# Nanobody variants against a PadR family regulator

An arginine projects from a helix in the middle of the target site, between a partly hydrophobic helical surface and an acidic loop. The target is a transcription regulator PadR N-terminal domain-containing protein from Bacillota. Every structure and binding effect described here was computed, not measured.

Target sequence: MSITADIIRGHTETIILANLMEHDSYGYQINKDILRKTDNRYELKEATLYTAFRRLEQAGYITAYWGDEKVGARRRYYSITQEGRKACERGLREWKEAKAMIDRLLEPAQ

Starting nanobody: EVQLVESGGGVVQPGRSLRLSCAASGFDIRYWRMHWVRQAPGKGLEWIGNIQLLDNTKYNPSLKSLVTISRDDSTNTLYLQMNSLRAEDTAIYYCARLRKHRGQGTYWGKGTLVTVSS

In silico complex, binder last:
Amino acid sequence: MSITADIIRGHTETIILANLMEHDSYGYQINKDILRKTDNRYELKEATLYTAFRRLEQAGYITAYWGDEKVGARRRYYSITQEGRKACERGLREWKEAKAMIDRLLEPAQ
Amino acid sequence: EVQLVESGGGVVQPGRSLRLSCAASGFDIRYWRMHWVRQAPGKGLEWIGNIQLLDNTKYNPSLKSLVTISRDDSTNTLYLQMNSLRAEDTAIYYCARLRKHRGQGTYWGKGTLVTVSS
């Protein structure tokens, strides 16, 4: 699984953008979704996650706002921008192409 | 301004097929998750399915074998293909661009009526 973890890390920004496509979210919830989708086999380290958020904000792919929770600490929510949606599409397409190439290279000779 | 206009509804006999269209303007449909939803007379809203990036689709399990969602990026148009129509498919059909968090950026069309009747 170390090869799997390296591949996932290389797509951290696209994974975050894909998580934000349907609704806004925050760091803890995004990491919970990653754990759930990987059957608790992978999670982003906190430093990695917040570094990715900063890069995505600087690129204009996400914006941030404070939630309006009435109980507990307010959460920093992220929302995908139009440029972020385009970036997500590019990242998904790039992975689809890479996967197809890798699958062919790993296929036994016929 | 964001607008969604459905068309293609009408009266159709049971067992037939029908394709609905949703013309979108004010945004590029290619980069958004788009939904089809219907409301039968006297009933609540029923989610049919969505289409997202790279044309990946998801469907209401109860309708999965009967419907297909597609889009044409060059005409900015969303489609709903319905097959083997039944009387219970009589409804107003809506396309929508939905946001779950606060509903901000949620847009609905006016709907198109489909009546499945002998």

Residues are numbered sequentially along each chain, not by an antibody scheme, which makes that target arginine Arg85. All mutations were in the nanobody, and each candidate was made from and compared with the template, the best design up to that point.

## Candidate 1

Leucine 54, which lay in CDR2 against target Glu89, Leu92 and Arg93, was mutated to tryptophan. The candidate scored below the template. Trp54 hydrogen-bonded to Glu89 and reached target Lys96, but binder Leu53 lost contact with target Cys88 and Leu92. The bulky ring may have dislodged its neighbour.

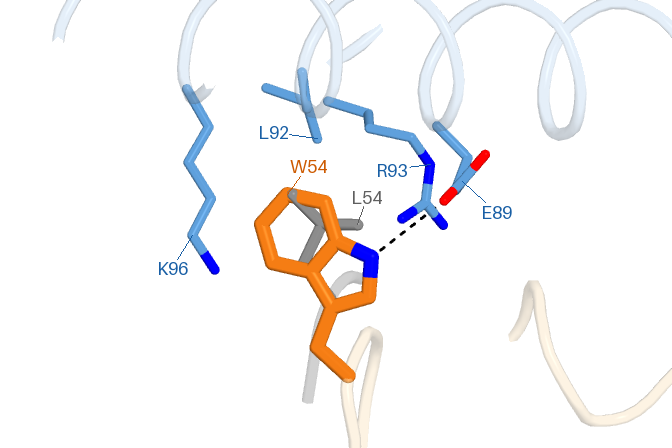
Leucine 54 (gray) to tryptophan (orange), with target Glu89, Leu92, Arg93 and Lys96 in blue. Throughout, dashed lines are the polar contacts of just the one model drawn; the text counts only contacts that most of the models share.

## Candidate 2

This candidate combined tyrosine 31 to arginine, leucine 54 to tyrosine and histidine 101 to valine. Tyr31 and Leu54 had rested on the target's Arg85 helix, and His101 on target Asp24. It was expected to be a far weaker binder. No reliable arrangement of the complex emerged, and the mutations' effects could not be separated.

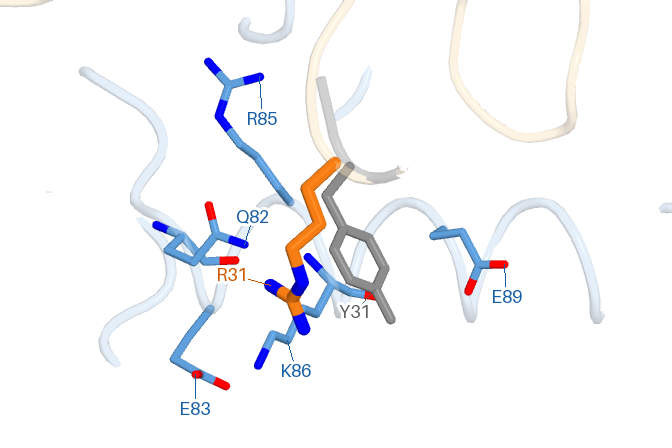
Tyrosine 31 to arginine, overlaid on the template's pose, near target Arg85, Lys86 and Glu89.

## Candidate 3

In CDR3, arginine 102 leaned on target Tyr65 and was mutated to tyrosine. The change was predicted to be tolerated, without benefit, and was not kept. Tyr102 met the same ring, suggesting that this contact did not need a positive charge.

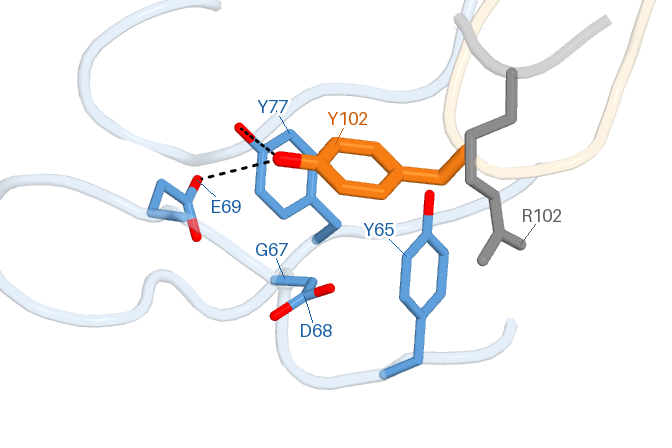
Arginine 102 to tyrosine, with target Tyr65, Asp68, Glu69 and Tyr77.

## Candidate 4

Tyrosine 31 to arginine was tested alone. This CDR1 tyrosine had covered target Arg85, Lys86 and Glu89, with a hydrogen bond from its backbone to Arg85. The mutation was predicted to be severely damaging. The nanobody could no longer be placed with confidence, perhaps because Arg85 and Lys86 repelled the added positive charge. This mutation alone could have accounted for the result of candidate 2.

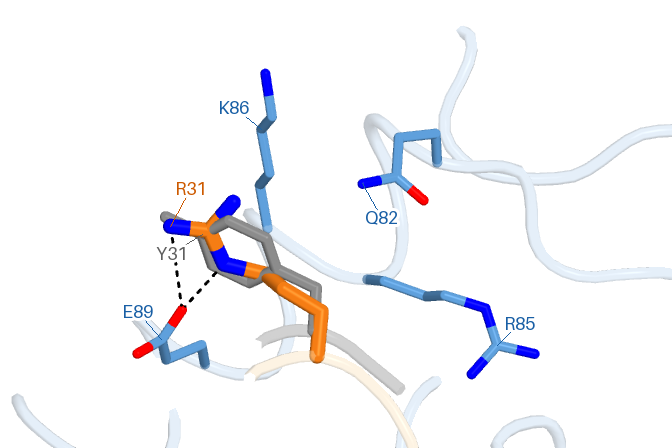
Tyrosine 31 to arginine, with target Gln82, Arg85, Lys86 and Glu89.

## Candidate 5

Histidine 101, in CDR3 against target Asp24, was mutated to tyrosine. The candidate scored about level with the template, which was retained. Tyr101 touched target Ser79 as well as Asp24, while binder Arg99 lost contact with target His23, so gain and loss may have cancelled.

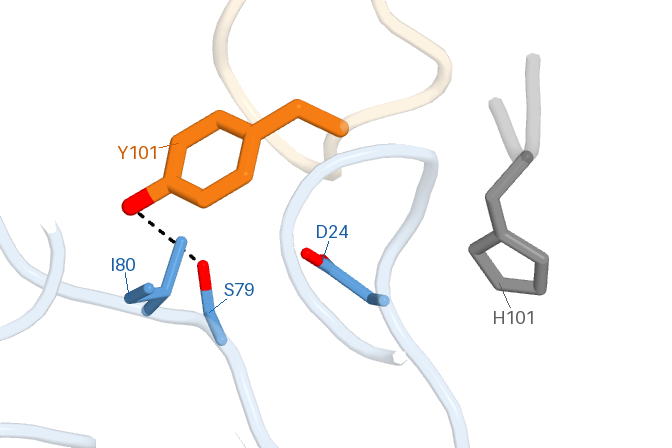
Histidine 101 to tyrosine, with the old binder overlaid on the new pose, near target Asp24, Ser79 and Ile80.

## Candidate 6

Arginine 99 in CDR3 was mutated to isoleucine. The arginine had touched target His23 and formed a salt bridge with Asp24, but lay near the similarly charged Arg85. Predicted binding hardly changed, and the template stayed. Ile99 only grazed target Glu22 and Arg85, while binder His101 gained contact with His23. Relief from repulsion possibly offset the lost salt bridge.

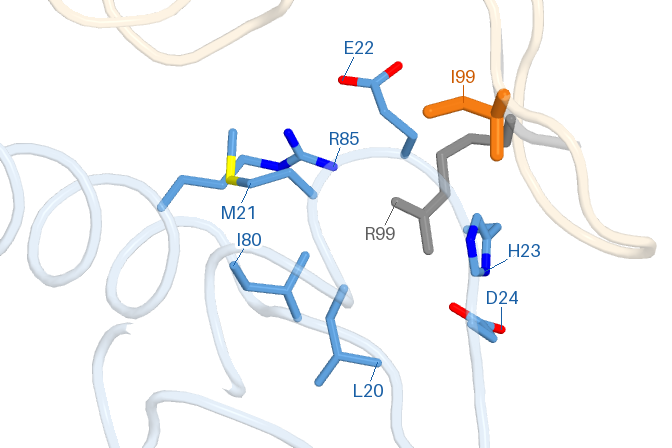
Arginine 99 to isoleucine, with target Glu22, His23, Asp24 and Arg85.

## Candidate 7

Tyrosine 31 to phenylalanine and leucine 54 to tyrosine, both facing the target's Arg85 helix, accompanied lysine 100 to arginine, at a backbone-to-backbone hydrogen bond with target Glu22. The combination scored far below the template and gave no dependable binding geometry. A large ring at position 54 was a plausible contributor, given candidate 1, but no mutation was isolated.

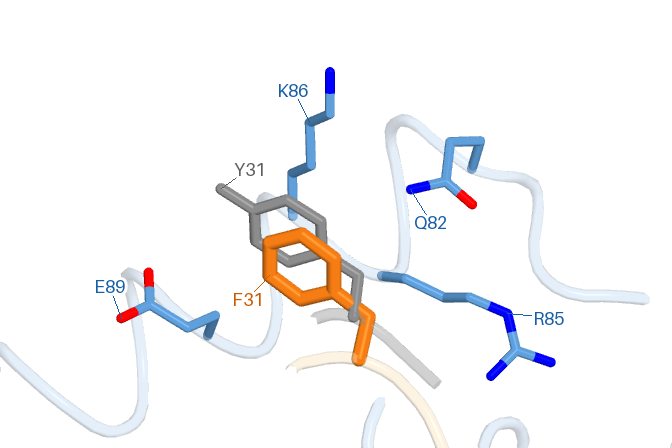
Tyrosine 31 to phenylalanine, with target Gln82, Arg85, Lys86 and Glu89.

## Candidate 8

Histidine 101 to glycine removed the side chain that rested on target Asp24. The candidate was expected to be a stronger binder and became the template. Gly101 scarcely reached Asp24, but binder Gln104 gained hydrogen bonds to target Arg85 and the Ile80 backbone. Glycine's conformational freedom may have let CDR3 settle more favourably than histidine or tyrosine allowed.

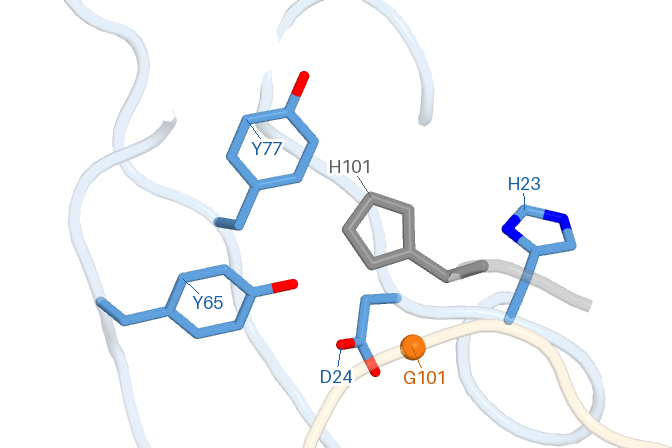
Histidine 101 to glycine, with target His23, Asp24, Tyr65 and Tyr77.

## Candidate 9

Tyrosine 31 to aspartate, leucine 54 to alanine and glutamine 104 to tyrosine were made together. The first two positions had lain along the target helix, while Gln104 bonded to target Ile80 and Arg85. The set was predicted to be highly damaging. The nanobody's placement became uncertain; shorter side chains at 31 and 54 may have sacrificed helix packing, although the cause was unresolved.

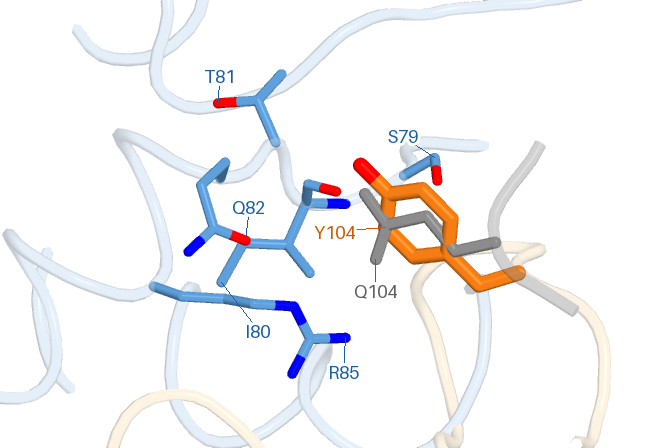
Glutamine 104 to tyrosine, overlaid on the template's pose, near target Ser79, Ile80 and Arg85.

## Candidate 10

This candidate carried arginine 30 to lysine, tyrosine 31 to arginine and arginine 102 to threonine. In the template, Arg30 formed a salt bridge with target Glu89, Tyr31 lay on the same helix, and Arg102 contacted target Asp24 and Tyr65. A far weaker binder was predicted. No trustworthy complex was obtained, and Arg31 was the likeliest cause, given its effect alone.

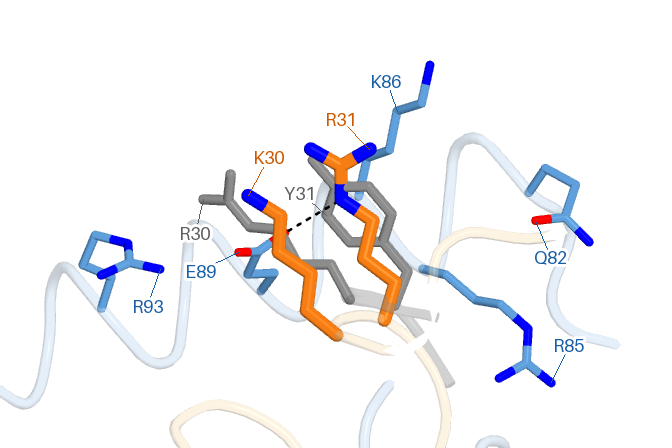
Tyrosine 31 to arginine and arginine 30 to lysine, with target Arg85, Lys86, Glu89 and Arg93.

## Candidate 11

Leucine 53, nestled in CDR2 among target Met21, Cys88, Glu89 and Leu92, was mutated to lysine. The candidate scored far below the template. Lys53 retained only Leu92, and binder Leu54 lost contact with Glu89. This largely nonpolar patch probably suited a branched hydrocarbon much better than a charged group, which is costly to remove from water.

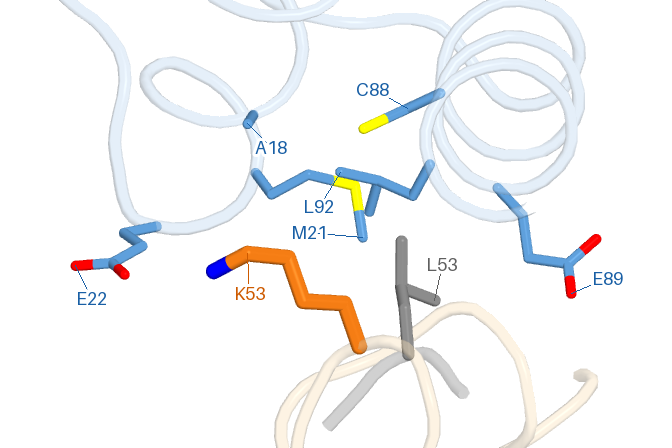
Leucine 53 to lysine, with target Met21, Cys88, Glu89 and Leu92.

## Candidate 12

Glutamine 104, hydrogen-bonded from CDR3 to target Arg85 and the Ile80 backbone, was mutated to tyrosine alone. The mutation was predicted to be neutral and was not adopted. Tyr104 preserved those bonds and also lay against Arg85. This tolerance pointed towards the other mutations as the problem in candidate 9.

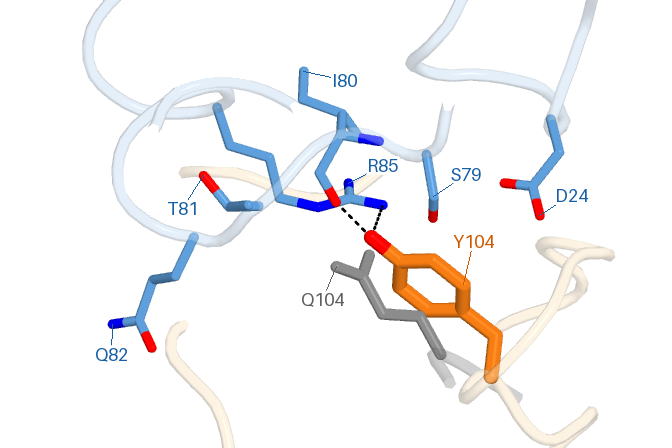
Glutamine 104 to tyrosine, with target Ser79, Ile80, Gln82 and Arg85.

## Candidate 13

Tyrosine 31 to leucine replaced the ring over target Arg85, Lys86 and Glu89. The candidate scored on a par with the template and did not replace it. Leu31 kept the packing and backbone hydrogen bond, although binder Arg30 lost its salt bridge to Glu89. An aromatic ring appeared unnecessary here.

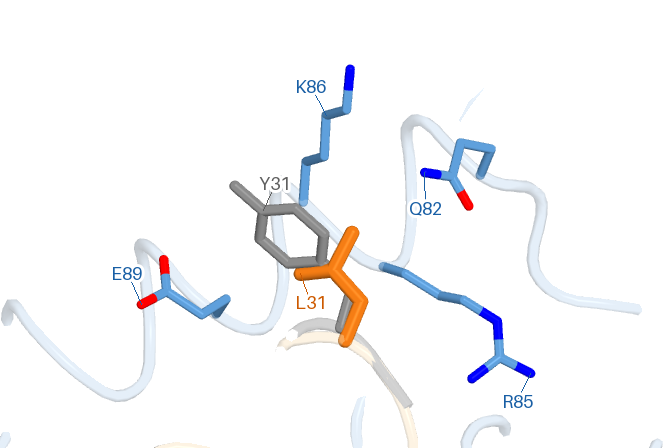
Tyrosine 31 to leucine, with target Gln82, Arg85, Lys86 and Glu89.

## Candidate 14

Tyrosine 31 to glutamate placed an acid at the same helix contact. Binding was expected to be similar, and the template was kept. Glu31 touched only target Lys86, and binder Arg30 lost its salt bridge. Elsewhere, binder Arg33 gained contacts with target Ala18 and Met21, and binder His35 bonded to target Glu22, possibly compensating. The contrast with arginine supported the idea that positive charge was unwelcome at position 31.

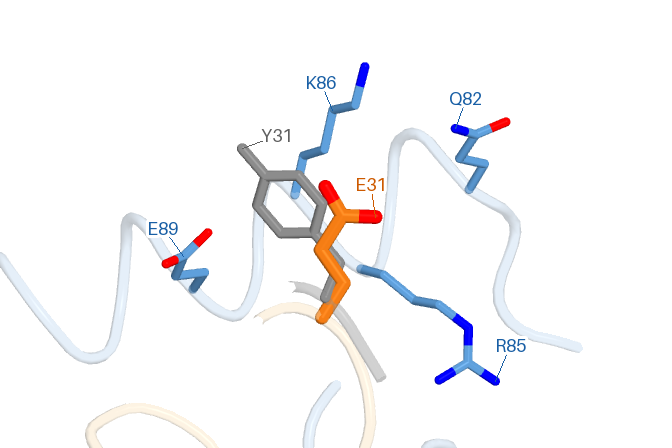
Tyrosine 31 to glutamate, with target Gln82, Arg85, Lys86 and Glu89.

## Candidate 15

Arginine 99 was mutated to tryptophan. In this template it bonded to the target backbone at Leu20 and Met21, touched Glu22 and His23, and paired with Asp24, still close to Arg85. The mutation was predicted to be advantageous and was carried forward.

Trp99 lay along target Met21 to Asp24 and hydrogen-bonded to Asp24. Binder His35 and Arg102 gained hydrogen bonds to target Glu22 and Tyr65, respectively. Like isoleucine, tryptophan removed the charge near Arg85, but its broad ring also covered the loop, which probably made the difference.

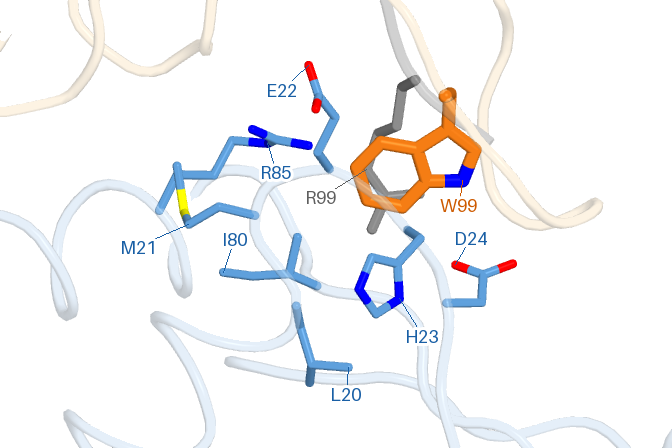
Arginine 99 to tryptophan, with target Met21, Glu22, His23, Asp24 and Arg85.

## Candidate 16

Arginine 33 to tyrosine, tryptophan 99 to tyrosine and glutamine 104 to threonine were combined. Arg33 in CDR1 had formed a salt bridge with target Glu22, Trp99 had covered the acidic loop, and Gln104 had bonded to target Ser79, Ile80 and Arg85. The candidate scored above the template and replaced it.

Tyr33 rested on target Met21 and Glu22. Tyr99 hydrogen-bonded to the target backbone at Leu20, His23 and Asp24, kept a bond to the Asp24 side chain, and extended its packing to Ile80 and Arg85. Thr104 made no persistent contact, and the bonds recently gained by binder His35 and Arg102 disappeared. The close fit of Tyr99 may have outweighed these losses, but no single mutation could be credited.

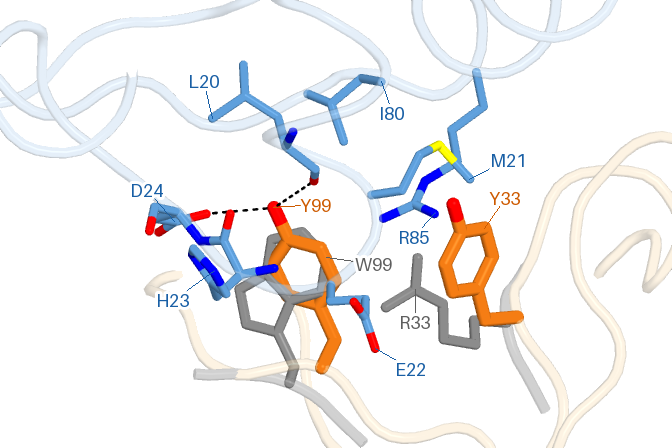
Tryptophan 99 to tyrosine and arginine 33 to tyrosine, with target Leu20 to Asp24, Ile80 and Arg85.

## Candidate 17

Arginine 102, which touched target Tyr65 and bonded through its backbone to target Asp24, was mutated to valine. The change was predicted to be tolerated, with no gain, and was not kept. Val102 preserved both interactions, suggesting that neither required a long side chain.

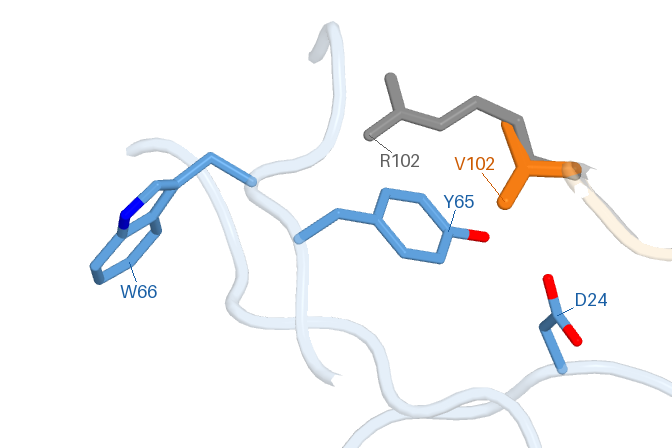
Arginine 102 to valine, with target Asp24, Tyr65 and Trp66.

## Candidate 18

Tyrosine 31 to leucine and leucine 54 to isoleucine, both on the target's Arg85 helix, were combined with arginine 102 to leucine, beside target Tyr65. The candidate scored about the same as the template, which stayed. Leu31 and Leu102 reproduced their predecessors' contacts, while Ile54 exchanged target Glu89 for Lys96. Medium-sized hydrophobic residues appeared adequate at these positions.

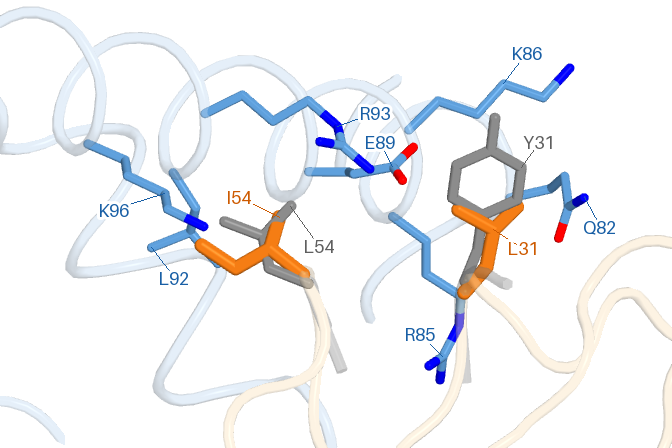
Tyrosine 31 to leucine and leucine 54 to isoleucine, with target Arg85, Lys86, Glu89, Leu92, Arg93 and Lys96.

## The resulting design

Candidate 16 was the best overall and was expected to be a far stronger binder than the start. It carried arginine 33 to tyrosine, arginine 99 to tyrosine (by way of tryptophan), histidine 101 to glycine and glutamine 104 to threonine.

Final nanobody: EVQLVESGGGVVQPGRSLRLSCAASGFDIRYWYMHWVRQAPGKGLEWIGNIQLLDNTKYNPSLKSLVTISRDDSTNTLYLQMNSLRAEDTAIYYCARLYKGRGTGTYWGKGTLVTVSS

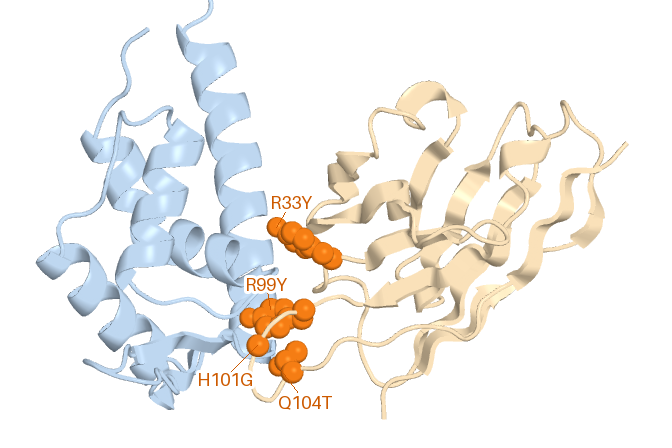
The final complex, with the target pale blue, the binder pale orange and side chains that differ from the start as orange spheres.

## What the target wants from a binder

Along the target's helices, the predictions favoured leucine at binder position 53, against the patch of Met21, Cys88 and Leu92, with leucine or isoleucine beside it at 54. Binder position 31, over target Arg85 and Lys86, accepted tyrosine, leucine or glutamate.

At the target's acidic loop, they favoured an uncharged aromatic residue able to hydrogen-bond at binder position 99, together with glycine at 101. The best combination joined Tyr99 with Tyr33 and Thr104, whose separate contributions remained unknown. Binder positions 100 and 102 held the loop through their backbones, and varied side chains at 102 served against target Tyr65.

The predictions argued against positive charge at binder positions 31 and 53 and a bulky ring at 54. Salt bridges to the acidic loop appeared dispensable, with aromatic packing and hydrogen bonds to its backbone favoured in their place.